# A nanobody against the helix and strand of KhpA

The target is the bacterial RNA-binding protein KhpA: MNELRELIEYIVKALVDNPEKVEVKEIAGEKSIIYELKVGEGDLGKVIGKEGRTAKAVRTIITAAAMKQGKRTVLEILE

The starting binder is a 125-residue nanobody: QVQLVESGGGSVQAGGSLRLSCAASGYTLSNTDVGWFRQAPGKEREGVAALSPILGSKYYADSVKGRFTVSLDNAKNTVYLQMNSLKPEDTALYYCAAGKEEYYSPRIFTVDYYWGQGTQVTVSA

Computed backbone of the complex, before any changes:
Amino acid sequence: MNELRELIEYIVKALVDNPEKVEVKEIAGEKSIIYELKVGEGDLGKVIGKEGRTAKAVRTIITAAAMKQGKRTVLEILE
Amino acid sequence: QVQLVESGGGSVQAGGSLRLSCAASGYTLSNTDVGWFRQAPGKEREGVAALSPILGSKYYADSVKGRFTVSLDNAKNTVYLQMNSLKPEDTALYYCAAGKEEYYSPRIFTVDYYWGQGTQVTVSA
């Protein structure tokens, strides 16, 4: 079940100009899960938002959802 | 120094009730997500219930819905798990966890957890 990966993908696609270029890769280990997020050229600022406000909102939602699994979770936005 | 201390575990007959407590020191629970996990012998640790005070939402695993209730007492900085209609399959070591948010830049953020040491719950048939 990739529920958190899908959640990240839905949110980010709604925020960017090029939703078709959004990729979220889940790398699940024994003790942690890493999500690698790629966005289209020029879309990084849309995900971060003015003064980081959008990124903060996304982190709040993801943090709450990650508690279901209880694993260390890392989100990295790749250029 | 952050400490999470669980209490309230014990042995009970099937159909009985227990209330677990997790008192936090050095960390304010109302600012973070908190949850209860359990691990039975030979099984992986699984999430049982969680609460997000910021979002005002609660989560329960399907196996405990309608029987377990998670709550937070802000004044006592303590999260509770009320367990009703207990079954032998609820037997496990129960842990509380509190989220800590770590990140290094706008492009990288990390969610990790403070954990208690666990309290044993044993439900006999």

Numbering runs sequentially along each chain, with no antibody scheme. The site centres on a target helix (Arg59 to Gln69), a short loop, and the strand that follows (Arg72 to Leu78). The nanobody's CDR3 pairs with that strand, while CDR1, CDR2 and the framework meet the helix. Every structure and binding effect here is computed, and nothing has been measured.

Each step changes binder residues in the baseline, the best design so far.

## The CDR loops along the site

What do V34I and R107I do? They come out far behind in the prediction. The binder's Val34, in CDR1, only grazes the target's Met67, while Arg107 in CDR3 makes a backbone hydrogen bond with the target's Ile77 and lies against Glu79. Isoleucine removes a positive charge beside that acid, which may matter, but the variant has no reliable placement to inspect.

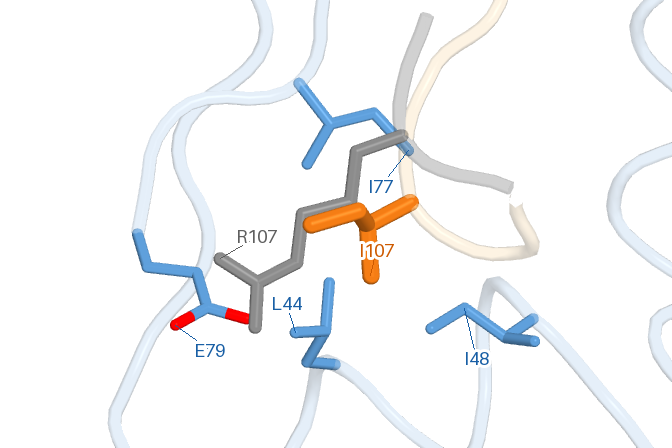
R107I near the target's Ile77 and Glu79, with the old side chain gray, the new one orange and target residues blue. In every panel, a dashed line is a polar contact in that particular model; the discussion ignores those that don't recur across predictions.

How do G35W and Y113M fare? The predicted loss is large, and the binding geometry becomes uncertain. Gly35 in CDR1 sits at the edge of the target's Met67, where tryptophan may not fit. Tyr113 in CDR3 covers the target's Met67, Gly70 and Lys71 and hydrogen-bonds to the backbone of Ala66 and Lys71. Methionine has neither its ring nor its hydroxyl.

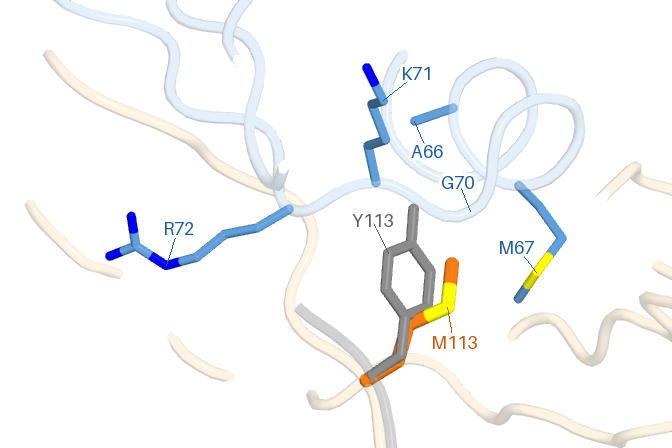
Y113M, overlaid on the baseline pose, near the target's Ala66, Met67, Gly70 and Lys71.

What about L55N with Y103W? This pair scores far below the baseline. Leu55 in CDR2 rests on the target's Thr60, and Tyr103 in CDR3 on Arg59. One contact turns polar and the other bulkier, but with no dependable model of the complex, neither can be singled out.

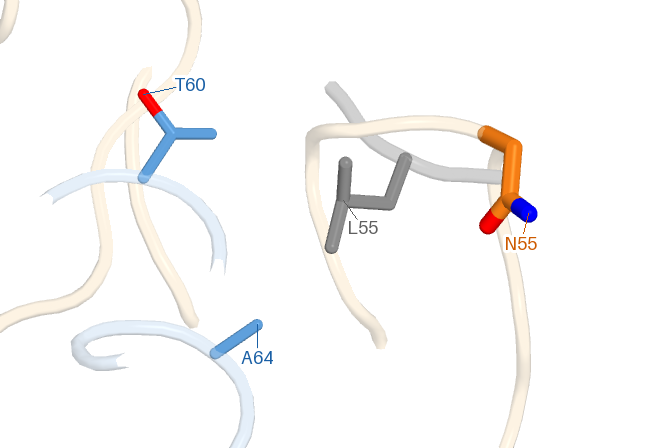
L55N, overlaid on the baseline pose, near the target's Thr60 and Ala64.

What happens with I108L and F109W in CDR3? The modelled interaction gets much weaker, with no trustworthy pose. Ile108 lies against the target's Glu76, and Phe109 nestles among Arg59, Ile62 and Leu75. Tryptophan may be too big there, and leucine gives up the beta branching that suits strands.

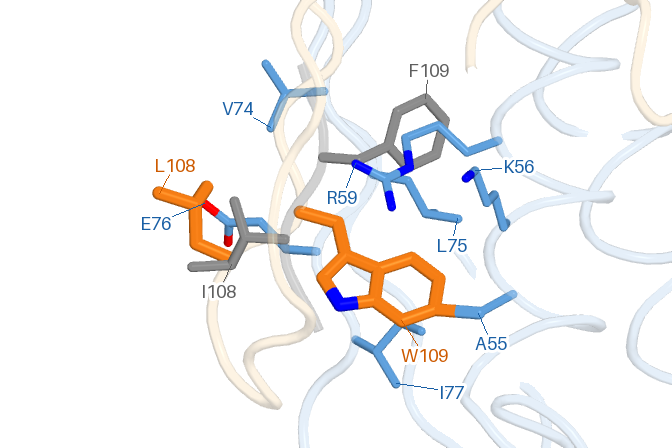
F109W and I108L near the target's Arg59, Leu75 and Glu76.

## The stems of CDR3 and the rim

Where do G99D and T110S leave the design? It falls far behind in the prediction and has no settled position. In CDR3, Gly99 skims the target's Met67, and Thr110 leans on Arg72 and Val74. Aspartate brings charge near a greasy side chain and serine loses a methyl group, so either could be costly.

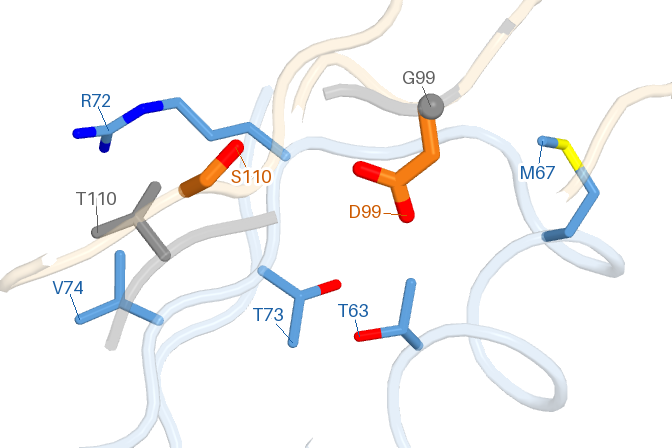
T110S and G99D, overlaid on the baseline pose, near the target's Met67, Arg72 and Val74.

What comes of S52E and E101T? They are expected to hurt badly. Ser52 in CDR2 only brushes the target's Ala64, as Glu101 in CDR3 does Arg59 and Thr63. Such light contacts don't explain why the model can no longer place the binder reliably.

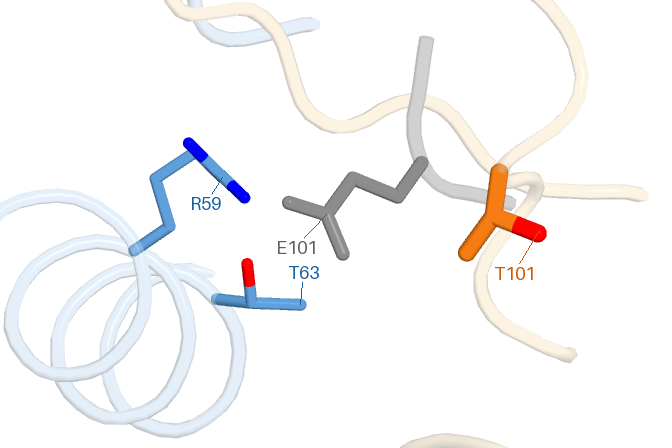
E101T, overlaid on the baseline pose, near the target's Arg59 and Thr63.

How does the design take G35V and L55F? The result is a large predicted loss, without a credible pose. Both add bulk facing the target helix, by Met67 and Thr60 respectively. As with tryptophan, position 35 may lack room, though neither change there is tested alone.

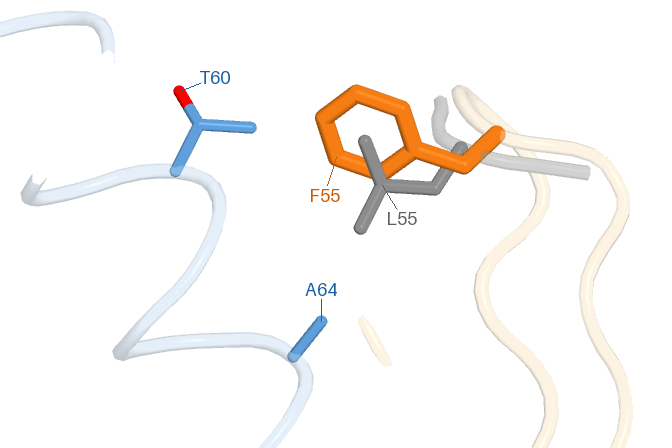
L55F, overlaid on the baseline pose, near the target's Thr60 and Ala64.

And P106T with V111S, both in CDR3? The variant scores far below the baseline, its placement unresolved. Pro106 lightly touches the target's Ile48 and Ile77, while Val111 sits on Thr63 and pairs backbones with Thr73. Losing proline's rigidity and valine's nonpolar surface could loosen the loop.

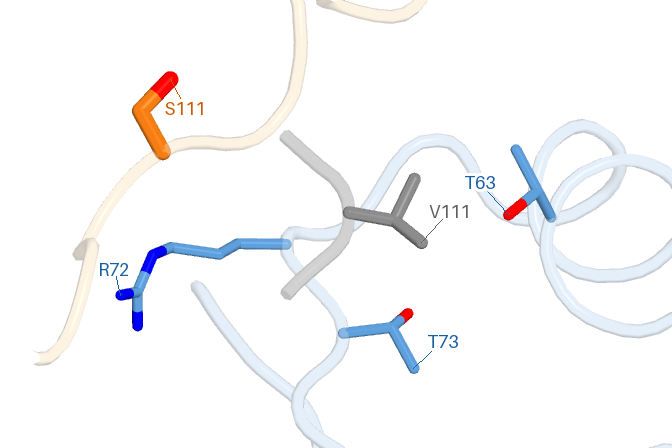
V111S, overlaid on the baseline pose, near the target's Thr63 and Thr73.

What is the effect of E101A and R107N? The modelled interaction is much weaker, and the pose doubtful. Alanine removes the acid near the target's Arg59 and Thr63, and asparagine, like isoleucine earlier, removes the positive charge by Glu79. Both charges may be useful, but this pair cannot separate them.

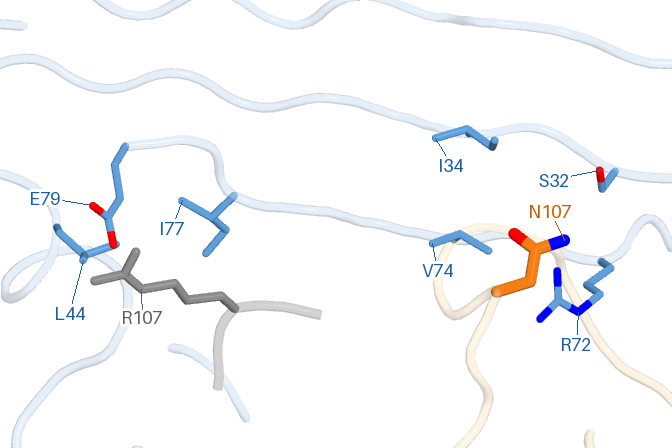
R107N, overlaid on the baseline pose, near the target's Ile77 and Glu79.

## Around Val74 and the end of the helix

How do S57T and T110V compare? They come out ahead in the prediction and join the baseline. Position 57 in CDR2 has no lasting target contact before or after. Val110 meets the target's Arg72 and Val74 just as threonine did, with a methyl replacing the hydroxyl. That plausibly suits Val74 and the aliphatic stretch of Arg72, although Thr57 could contribute indirectly.

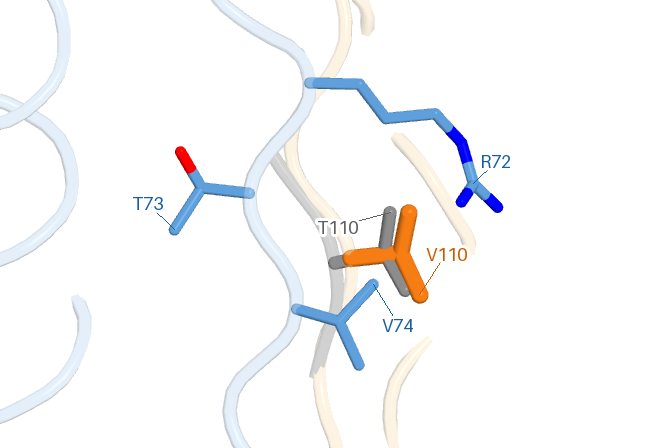
T110V beside the target's Arg72, Thr73 and Val74.

What follows from V110L and Y113F? The predicted loss is large. Leu110 keeps the target's Arg72 but loses Val74, suggesting that a short, beta-branched shape fits better. Phe113 gives up the hydrogen bond to the target's Ala66 and instead packs against it, still covering Met67, Gly70 and Lys71.

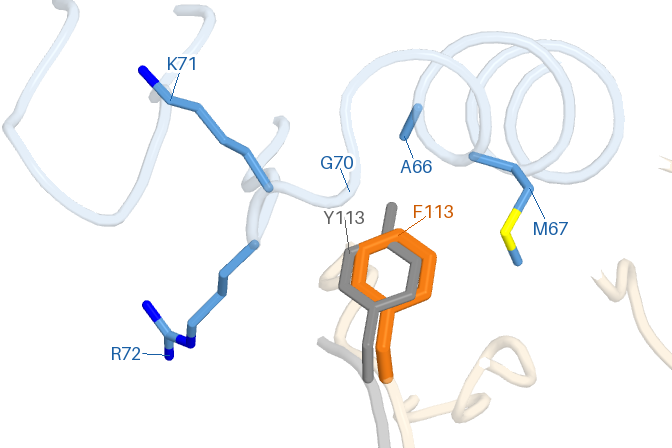
Y113F among the target's Ala66, Met67, Gly70 and Lys71.

What if Y113F comes with G99A? This is a predicted gain, and both changes enter the baseline. Phe113 makes the same trade at the target's Ala66, and Ala99 grazes Thr63 as well as Met67, perhaps steadying the loop without aspartate's charge. The binder's Glu101 also gains a hydrogen bond to Thr63. The credit cannot be divided, but Leu110 now looks the likelier cause of the previous loss.

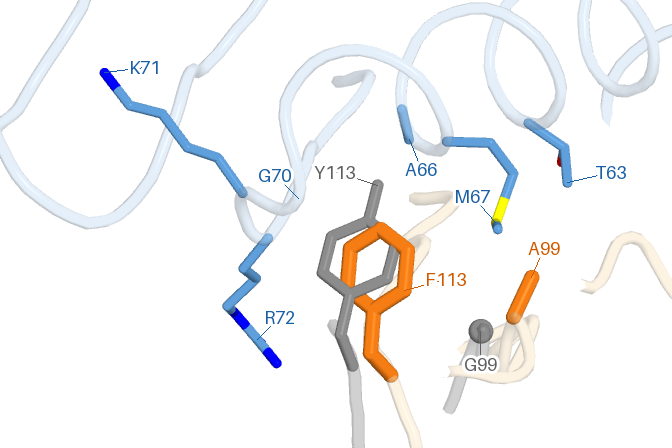
Y113F and G99A near the target's Thr63, Ala66 and Met67.

## Arg59, Lys68 and the far end of the strand

What do Y103Q and F109S bring? The design scores below the baseline. Gln103 keeps contact with the target's Arg59 and adds a hydrogen bond, and the binder's Glu101 forms a salt bridge to the same arginine. Ser109 retains the backbone bond to Leu75 but loses the ring's packing on Arg59 and Ile62. The new polar contacts apparently do not repay that lost burial.

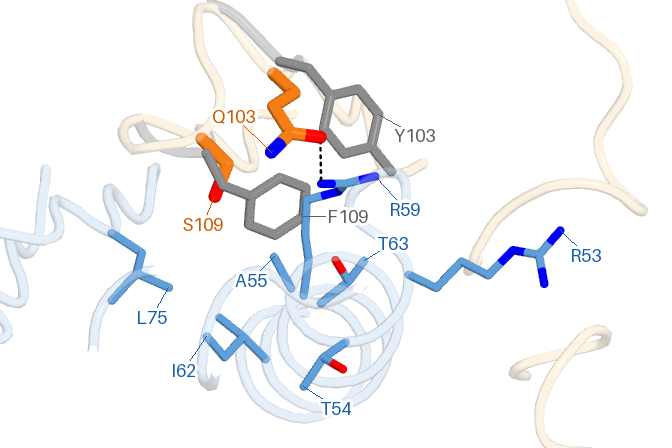
F109S and Y103Q near the target's Arg59, Ile62 and Leu75.

How do A50V and Y59V in CDR2 play out? The prediction is about level, so the baseline stays. Val50 touches the target's Met67 as alanine did, while Val59 loses tyrosine's contact with Lys68. That contact may be worth little, unless the two changes offset each other.

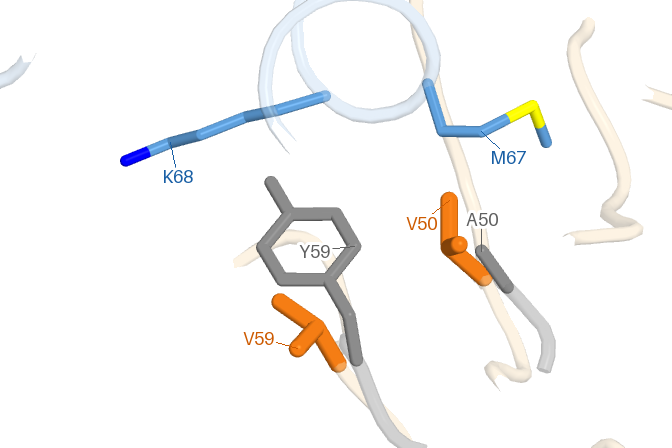
A50V and Y59V near the target's Met67 and Lys68.

What about E102D and Y103I in CDR3? Predicted binding is essentially unchanged, and neither is kept. Asp102 loses a faint contact with the target's Arg72, and Ile103 takes over from tyrosine against Arg59. An aromatic ring seems optional there.

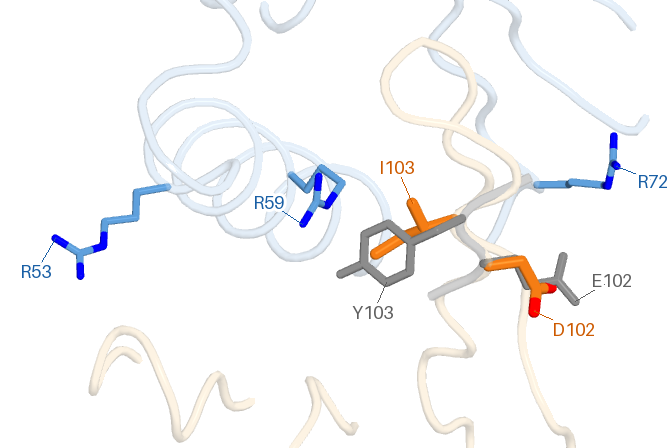
Y103I and E102D near the target's Arg59 and Arg72.

Where do R107K and I108T land? They come out behind in the prediction. Lys107 preserves arginine's backbone bond to the target's Ile77 and its salt bridge with Glu79, and Thr108 loses only a glancing touch on Val74. The binder's Val111 also slips off Ala66, but these small shifts don't clearly explain the loss.

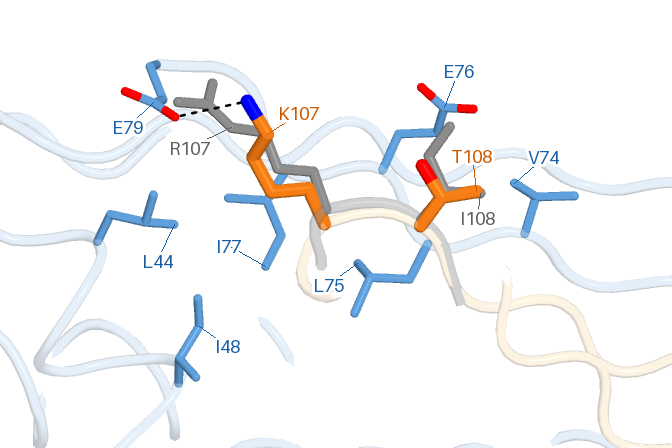
R107K and I108T near the target's Val74, Ile77 and Glu79.

## The whole interface

The best design carries S57T, G99A, T110V and Y113F. It comes out far ahead of the start in the prediction, with a confidently modelled interface.

Its sequence is: QVQLVESGGGSVQAGGSLRLSCAASGYTLSNTDVGWFRQAPGKEREGVAALSPILGTKYYADSVKGRFTVSLDNAKNTVYLQMNSLKPEDTALYYCAAAKEEYYSPRIFVVDFYWGQGTQVTVSA

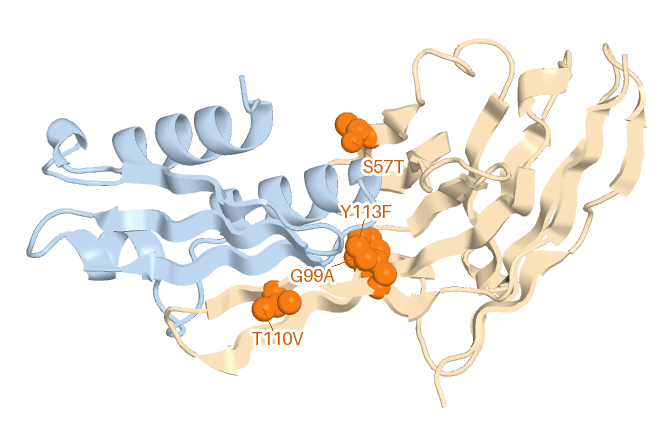
The final complex, with the target pale blue, the binder pale orange and side chains that differ from the start as orange spheres.

The predictions favor a CDR3 that pairs with KhpA's strand, with binder positions 107, 109 and 111 making backbone bonds to the target's Ile77, Leu75 and Thr73. They favor phenylalanine at 109 against Arg59 and Ile62, and compact valines at 110 on Val74 and at 111 on Thr63 and Ala66. The target's Met67 is best covered by mostly nonpolar side chains, here the binder's Phe37, Ala50 and Phe113. Complementary charges flank this core, with the binder's Arg107 meeting Glu79 and Asp112 meeting Arg72.

Binder positions 50, 59 and 102 look tolerant, and 103 accepts isoleucine. Because changes come in pairs, the cautions are inferences: avoid bulk at 35, charge at 99, tryptophan at 109, leucine at 110, serine at 109 to 111, and replacing Arg107.